The target was a DinB family protein from an Anaerolineales bacterium.

Target sequence: MTPVEMLIDLIDFNADWLKKELAEMSDELLVWRPDPGANNINNTVWHVSRMLDIFQTRFLDGKGQEDELYFADGWAEKLGYDSRGIGMMGMGSLIGYTAEEMQAIPTFAMEPLLAYFDATHEATKAFLRALPADGLEQMRKGFSAEQPVYAWVRHVYLDEVRHLGEILAIQSMWQRQQAE

Starting minibinder sequence: PQKVKFRSFFGNLYYRDEDGNPKIITDPPKPLGDNIYKVRYIYAKKDPDNPRVYEEVESEEVVEVQ

Predicted starting complex, target first:
């Protein structure tokens, strides 16, 4: 197993696990917040998709916001939410949102949301498969500093892993509340 | 110089100014002594007439790191 194959396997394992869990969840659970400042599961799935799109497009491919799949492939329209200019660096990804901005995020229809999720993951896997033999060590500039390709992929992969943990915690809290 | 805390998101180093606005540090901070640093940064300057339009602006300043 090459390092690239290992990264793709890790990405697929977590993404497949997340989708399997989501398939078991009710519409009520998907939009439930443990408190007013917390994420719900629906906007968390949107967030992980947005972060991967941004990292792939901007940091790995060196392109701009207009080239993100969300905007270039019409996902903003399909999902009904144009997030430009909101949050950290205007990324529109939940990072740096105020409570008002968080509450303004619509509830996304799950079918197009998961289609966007899949498109972002396929784009990064295609990028990884196209890397030359030393491609994971090649430097890419983010906002702050240069990091190797594998470090950018690691950051966004670990973000998705943390958010799966968050999603399962929300589900556990919901289930206890329903039993009371 | 204004007092700031350096923070990180996904390997990007940043701080919030006195107004709470995030500034992304683009180069390693340059130490000037006594926790004083010269920082180069970018931020999103929003169009006052359209909040969905913004421009990345690069600048530099001196900060005291807490």
């Amino acid at each position: 197993m090459t390092p690239v194959e290992m990264l793709i396997d890790l990405i697929d394992f977590n993404a497949d696990w997340l989708k399997k869990e989501l398939a078991e969840m009710s519409d009520e659970l998907l939009v439930w917040r443990p408190d007013p400042g917390a994420n719900n599961i629906n906007n968390t799935v949107w967030h992980v998709s947005r972060m991967l799109d941004i990292f792939q497009t901007r940091f790995l491919d060196g392109k701009g916001q207009e080239d993100e799949l969300y905007f270039a492939d019409g996902w903003a329209e399909k999902l009904g939410y144009d997030s430009r200019g909101i949050g950290m660096m205007g990324m529109g990804s939940l990072i740096g949102y105020t409570a008002e901005e968080m509450q303004a995020i619509p509830t996304f229809a799950m079918e197009p949301l998961l289609a966007y999720f899949d498109a972002t993951h396929e784009a990064t896997k295609a990028f990884l498969r196209a890397l030359p033999a030393d491609g994971l060590e090649q430097m890419r500039k983010g906002f702050s500093a240069e990091q190797p390709v594998y470090a950018w992929v690691r950051h966004v992969y670990l973000d998705e892993v943390r958010h799966l943990g968050e999603i399962l915690a929300i589900q556990s809290m919901w289930q206890r509340q329903q039993a009371e | 110089p204004q007092k700031v805390k350096f923070r990180s998101f996904f390997g990007n180093l940043y701080y919030r100014d006195e107004d709470g606005n995030p500034k992304i540090i683009t180069d390693p901070p340059k130490p000037l002594g006594d926790n004083i640093y010269k920082v180069r940064y970018i931020y999103a300057k929003k169009d006052p007439d359209n909040p969905r339009v913004y421009e990345e602006v690069e600048s530099e300043e001196v900060v005291e790191v807490q």

All structures and changes in binding described here were predicted by computation, and none was measured experimentally.

## Round 1: Asp27Leu, Lys46Met, Arg52Ala

In the starting binder, Asp27 grazed target Ser144, Lys46 hydrogen-bonded to the backbone of target Gly85, and the loop residue Arg52 formed a salt bridge and a backbone hydrogen bond with target Asp82. With all three replaced, the modelled interaction got weaker. The variant could not be placed reliably and was dropped. Losing the polar links from positions 46 and 52 was a plausible cause.

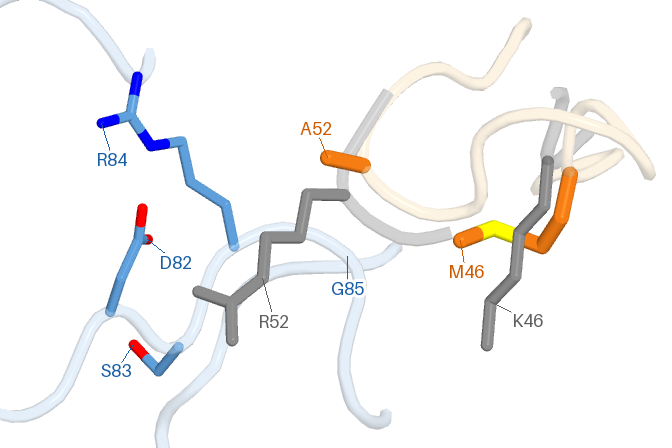
Arg52Ala and Lys46Met, with old side chains in gray, new ones in orange, and target Asp82, Ser83, Arg84 and Gly85 in blue. These views use one predicted model apiece and draw its polar contacts as dashes; the text follows the consensus of the predictions, so the two can differ.

## Round 2: Ser8Leu, Asn12Val, Ala44Ile

Binder Ser8 had no consistent contact, Asn12 in strand 2 hydrogen-bonded to the target backbone at Phe143 and Ser144, and Ala44 touched target Met89. The variant was predicted to bind more tightly and became the best design so far. Val12 lay against target Phe143 and Ala145, Ile44 stayed on Met89, and Leu8 found no partner. Binder Phe10 and Tyr54 gained hydrogen bonds to target His155 and Gly90, respectively. Better nonpolar packing at position 12 or 44 may have been responsible.

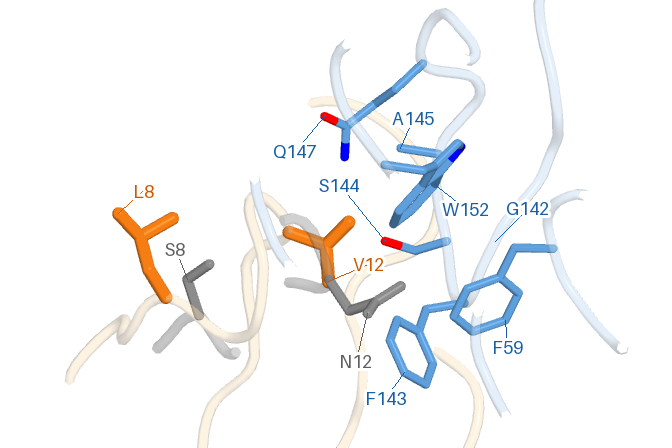
Asn12Val and Ser8Leu, shown with target Phe143, Ser144, Ala145 and Trp152.

## Round 3: Ile42Lys, Ile44Met

Both isoleucines, in binder strand 5, rested against target Met89. Replacing them made the modelled interaction much weaker, and neither substitution was kept. No dependable binding arrangement emerged. A charged lysine probably suited the nonpolar methionine poorly, although Ile44Met may also have contributed.

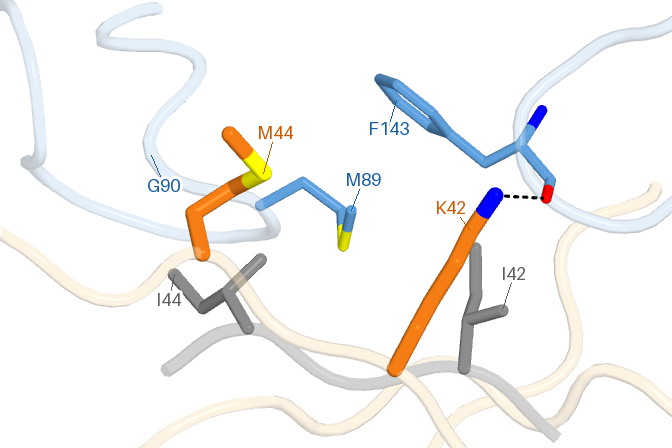
Ile42Lys and Ile44Met, shown with target Met89, Gly90 and Phe143.

## Round 4: Arg7Ser, Pro22Val, Thr26Val

Binder Arg7 had no regular partner, Pro22 in strand 3 touched target Met88, and the loop residue Thr26 touched target Ser144. This variant was predicted to bind more weakly and was set aside. Both valines preserved the earlier contacts, while binder Phe10 lost touch with target Ile95. These small differences did not clearly explain the result.

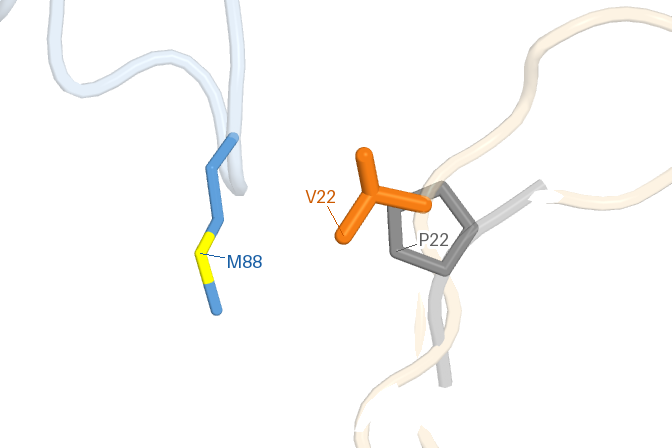
Pro22Val beside target Met88.

## Round 5: Phe10Leu, Thr26Val, Arg52Asp

From a binder loop, Phe10 reached target Met51, Phe55, Ile95, His155 and Asp159. Thr26 touched target Ser144, and Arg52 paired with target Asp82. The modelled interaction became much weaker, so the substitutions were discarded. The binder's placement was uncertain. Aspartate could have repelled Asp82, and leucine may have filled the aromatic ring's site less well.

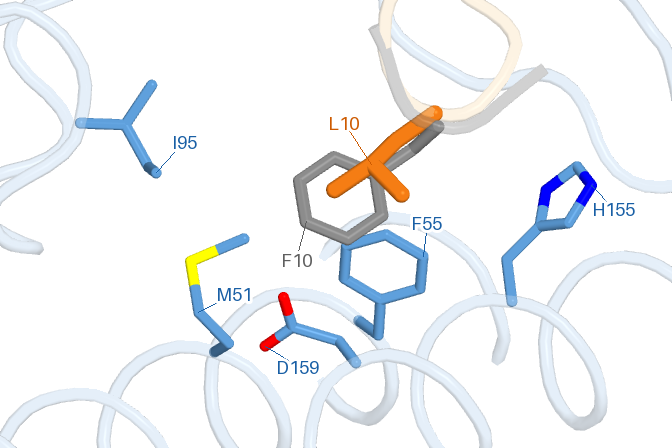
Phe10Leu among target Met51, Phe55, Ile95, His155 and Asp159.

## Round 6: Thr26Val, Tyr54Phe

Binder Thr26 lay against target Ser144, while Tyr54 in strand 6 hydrogen-bonded to target Gln65 and the Gly90 backbone. Weaker binding was predicted, and the best design so far stood. Val26 still touched Ser144. Phe54 stayed against target Gly85 and Gly90 but, lacking a hydroxyl, lost the hydrogen bonds. That loss was the likelier cause, though it was not tested alone.

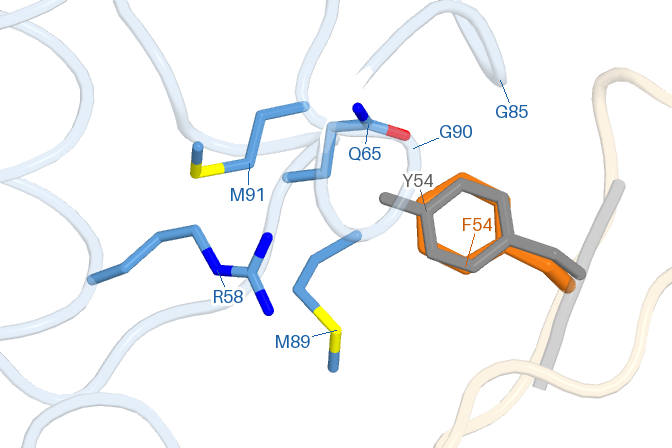
Tyr54Phe, shown with target Gln65, Gly85 and Gly90.

## Round 7: Pro22Ala, Lys38His

Binder Pro22 sat against target Met88, and Lys38 in strand 5 made no lasting contact. The modelled interaction got stronger, and both substitutions were carried forward. Ala22 still met Met88, while His38 remained unengaged. Binder Phe9 gained target Met51, but Phe10 lost target Ile95 and Ile24 lost target Phe143. Since the Val22 variant had fared worse, a small side chain here may have let the binder settle better.

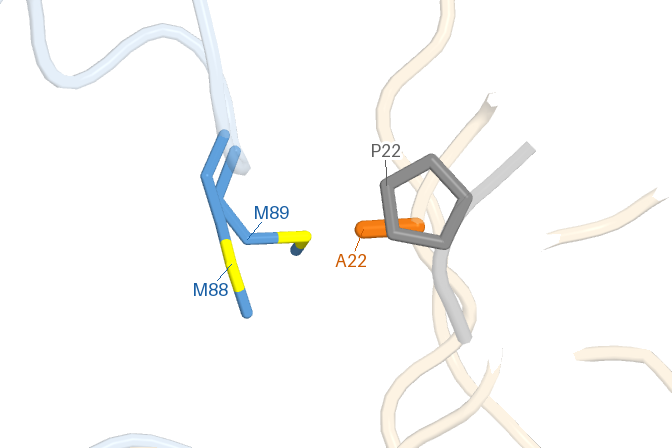
Pro22Ala beside target Met88 and Met89.

## Round 8: Phe9Asp, Lys46Ser, Tyr54His

Phe9, in binder strand 1, nestled among target Met51, Met88, Met91, Ile95 and Phe143. Lys46 hydrogen-bonded to target Gly85, and Tyr54 to target Gln65 and Gly90. The variant was predicted to bind far more weakly and was not retained. Its contacts could not be assigned reliably. Burying aspartate in a hydrophobic patch was probably costly, and the shorter side chains at 46 and 54 may have missed their partners.

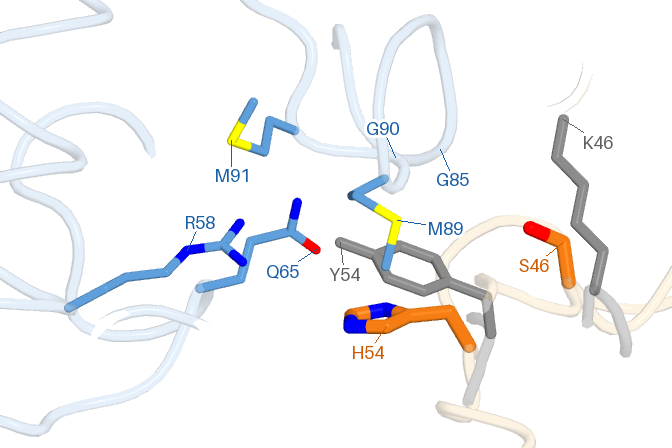
Tyr54His and Lys46Ser, overlaid on the earlier design's pose, with target Gln65, Gly85 and Gly90.

## Round 9: Arg52Lys, Glu56Gly

Binder Arg52 formed a salt bridge with target Asp82 and leaned on target Arg84, while Glu56 only brushed target Met89 and Phe143. A much weaker modelled interaction followed, without a well-defined complex, and the pair was dropped. Lysine kept the charge but may not have matched arginine's reach and flat guanidinium group. Alternatively, glycine may have loosened strand 6.

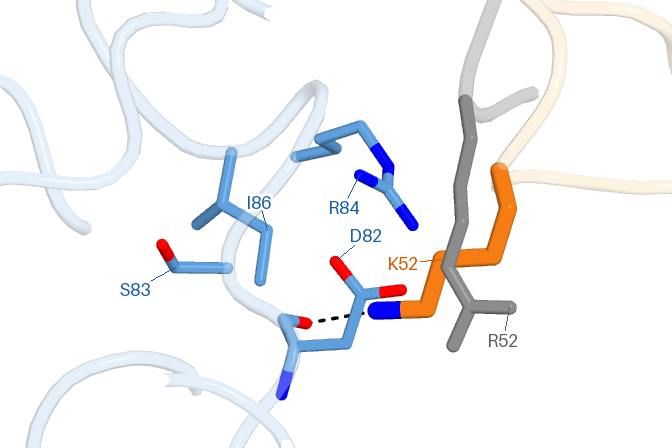
Arg52Lys, shown with target Asp82, Ser83, Arg84 and Ile86.

## Round 10: Leu13Pro, Lys30Glu

Neither Leu13 in binder strand 2 nor Lys30 in strand 4 consistently touched the target at this stage. The variant was predicted to bind far more tightly and became the best design so far. Pro13 only skimmed target Ser144, and Glu30 had no steady partner. However, binder Val12 gained contact with target Phe143 and Trp152, and Ile24 regained Phe143. Proline may have restrained the backbone in a shape that presented Val12 well, although a contribution from Glu30 could not be excluded.

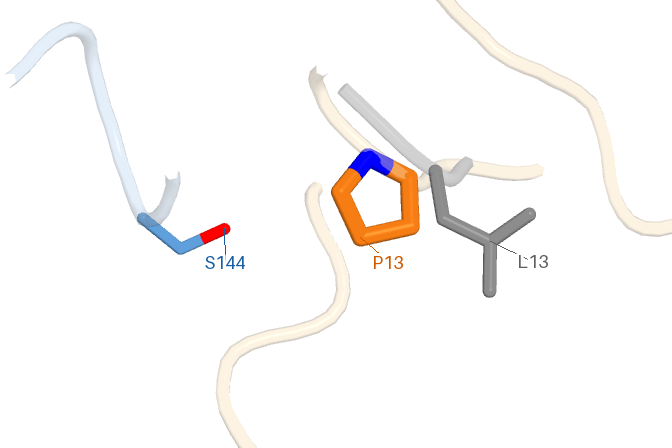
Leu13Pro beside target Ser144.

## Round 11: Phe10Thr, Ile44Gln

Binder Phe10 lay against the target's helical residues Met51, Phe55, His155 and Asp159, and Ile44 against target Met89. The modelled interaction weakened greatly, leaving the best design so far unchanged. No trustworthy placement was found. Both substitutions put polar groups where hydrophobic side chains had packed, which probably accounted for the loss.

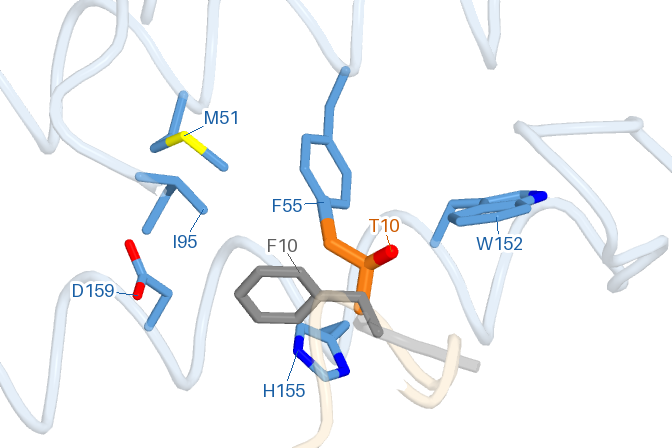
Phe10Thr among target Met51, Phe55, His155 and Asp159.

## Round 12: Val12Asn, Ala22Pro, Ile44Ala

These substitutions restored three starting residues. Binder Val12 had touched target Phe143, Ala145 and Trp152, while Ala22 and Ile44 met target Met88 and Met89, respectively. Much weaker binding was predicted, and the reversions were discarded. Asn12 hydrogen-bonded to the target backbone from Phe143 to Ala145 but lost Trp152, while Pro22 and Ala44 kept their methionine contacts. Binder Phe9 also lost target Met51, and Tyr54 its bond to target Gly90. The new hydrogen bonds apparently did not compensate.

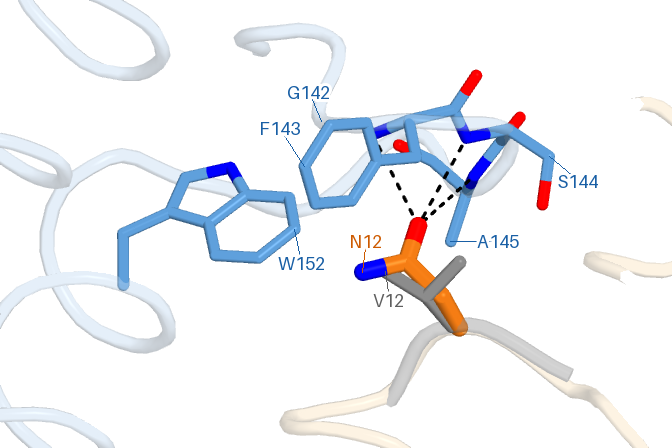
Val12Asn, shown with target Phe143, Ser144, Ala145 and Trp152.

## Round 13: Val12Phe, Pro13Leu

Binder Val12 sat against target Phe143, Ala145 and Trp152, with Pro13 just reaching target Ser144. The modelled interaction got far weaker, and neither substitution was adopted. Phe12 kept valine's partners and added target Gly142, Leu13 made no stable contact, and binder Phe10 lost its backbone hydrogen bond to target Gln147. The bulkier ring or the removal of proline may have shifted the neighboring loop.

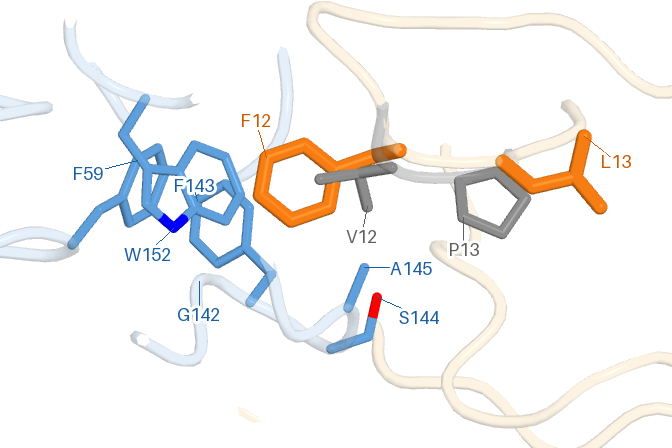
Val12Phe and Pro13Leu, shown with target Gly142, Phe143, Ser144, Ala145 and Trp152.

## Round 14: Val12Asn, Tyr14Gln, Glu56Val

In binder strand 2, Val12 contacted target Phe143, Ala145 and Trp152, and Tyr14 contacted target Met88. Binder Glu56 grazed target Met89 and Phe143. This combination was predicted to bind much more weakly and was dropped. Its position on the target was unresolved. Amides at 12 and 14 probably matched these nonpolar surfaces poorly.

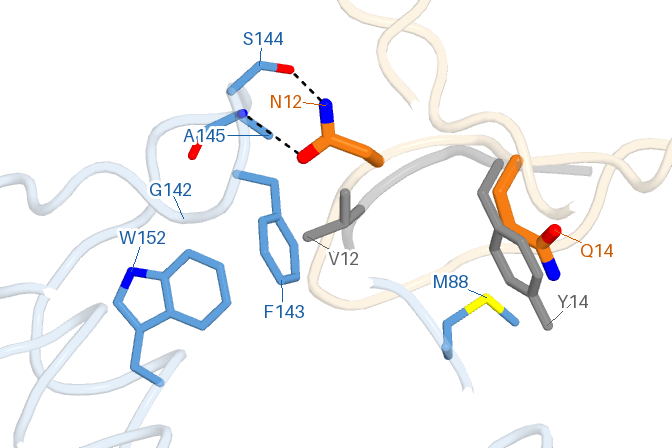
Val12Asn and Tyr14Gln, shown with target Met88, Phe143, Ala145 and Trp152.

## Round 15: Phe10Leu, Tyr14Asn

Binder Phe10 occupied the site around target Met51 and Phe55, and Tyr14 lay along target Met88. Without these rings, the modelled interaction was much weaker, so the best design so far was retained. No reliable complex was predicted. As in round 5, leucine may have been an inadequate stand-in for phenylalanine, but again it was not the only change.

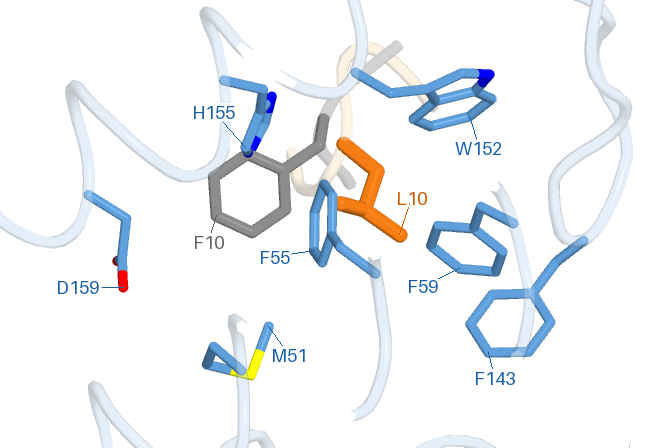
Phe10Leu among target Met51, Phe55, His155 and Asp159.

## Round 16: Phe9Leu, Phe10Gly

Binder Phe9 touched target Met51, Met88, Met91 and Ile95, while Phe10 touched target Met51, Phe55, His155 and Asp159. The variant was predicted to bind far more weakly and was set aside. Leu9 retained only Met88, and Gly10 only a backbone hydrogen bond to target Gln147. The loss of most of this hydrophobic packing was the likely reason.

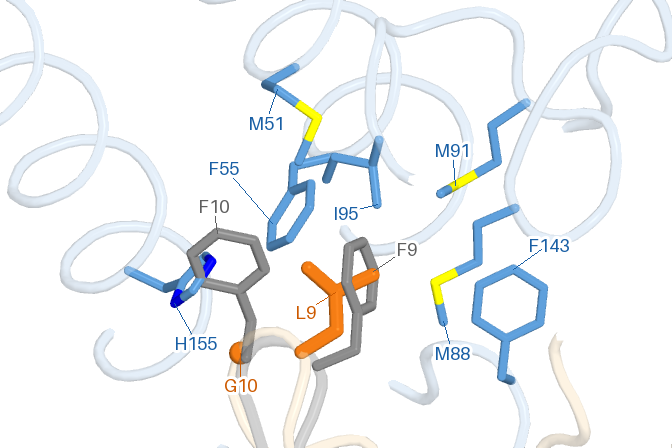
Phe10Gly and Phe9Leu, shown with target Met51, Phe55, Met88, Met91, Ile95 and His155.

## Final design and target preferences

The best design overall came from round 10 and was predicted to bind far more tightly than the starting binder, with a confidently modelled interface. It carried Ser8Leu, Asn12Val, Leu13Pro, Pro22Ala, Lys30Glu, Lys38His and Ala44Ile.

Final sequence: PQKVKFRLFFGVPYYRDEDGNAKIITDPPEPLGDNIYHVRYIYIKKDPDNPRVYEEVESEEVVEVQ

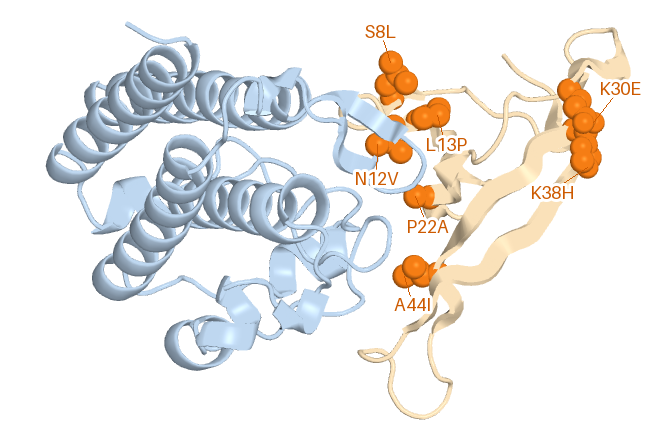
The final complex, with the target in pale blue, the binder in pale orange, and side chains that differ from the start as orange spheres.

The predictions favored a hydrophobic center, although substitutions always came in groups and single-position preferences remained inferences. Binder Phe9 suited the patch of target Met51, Met88, Met91 and Ile95, and Phe10 the helical site around target Phe55 and His155. Against target Phe143, Ala145 and Trp152, compact Val12 followed by Pro13 fared best. Target Met88 was best served by aromatic Tyr14 and small Ala22, and target Met89 by isoleucines at binder positions 24, 42 and 44.

Around that center, the predictions favored specific polar links: binder Arg52 to target Asp82, Lys46 to the target Gly85 backbone, and the Tyr54 hydroxyl to target Gln65 and Gly90. They disfavored variants that removed those links, shrank the rings at binder positions 9 and 10, or put charged or small polar side chains against the target's methionine-rich and aromatic surfaces.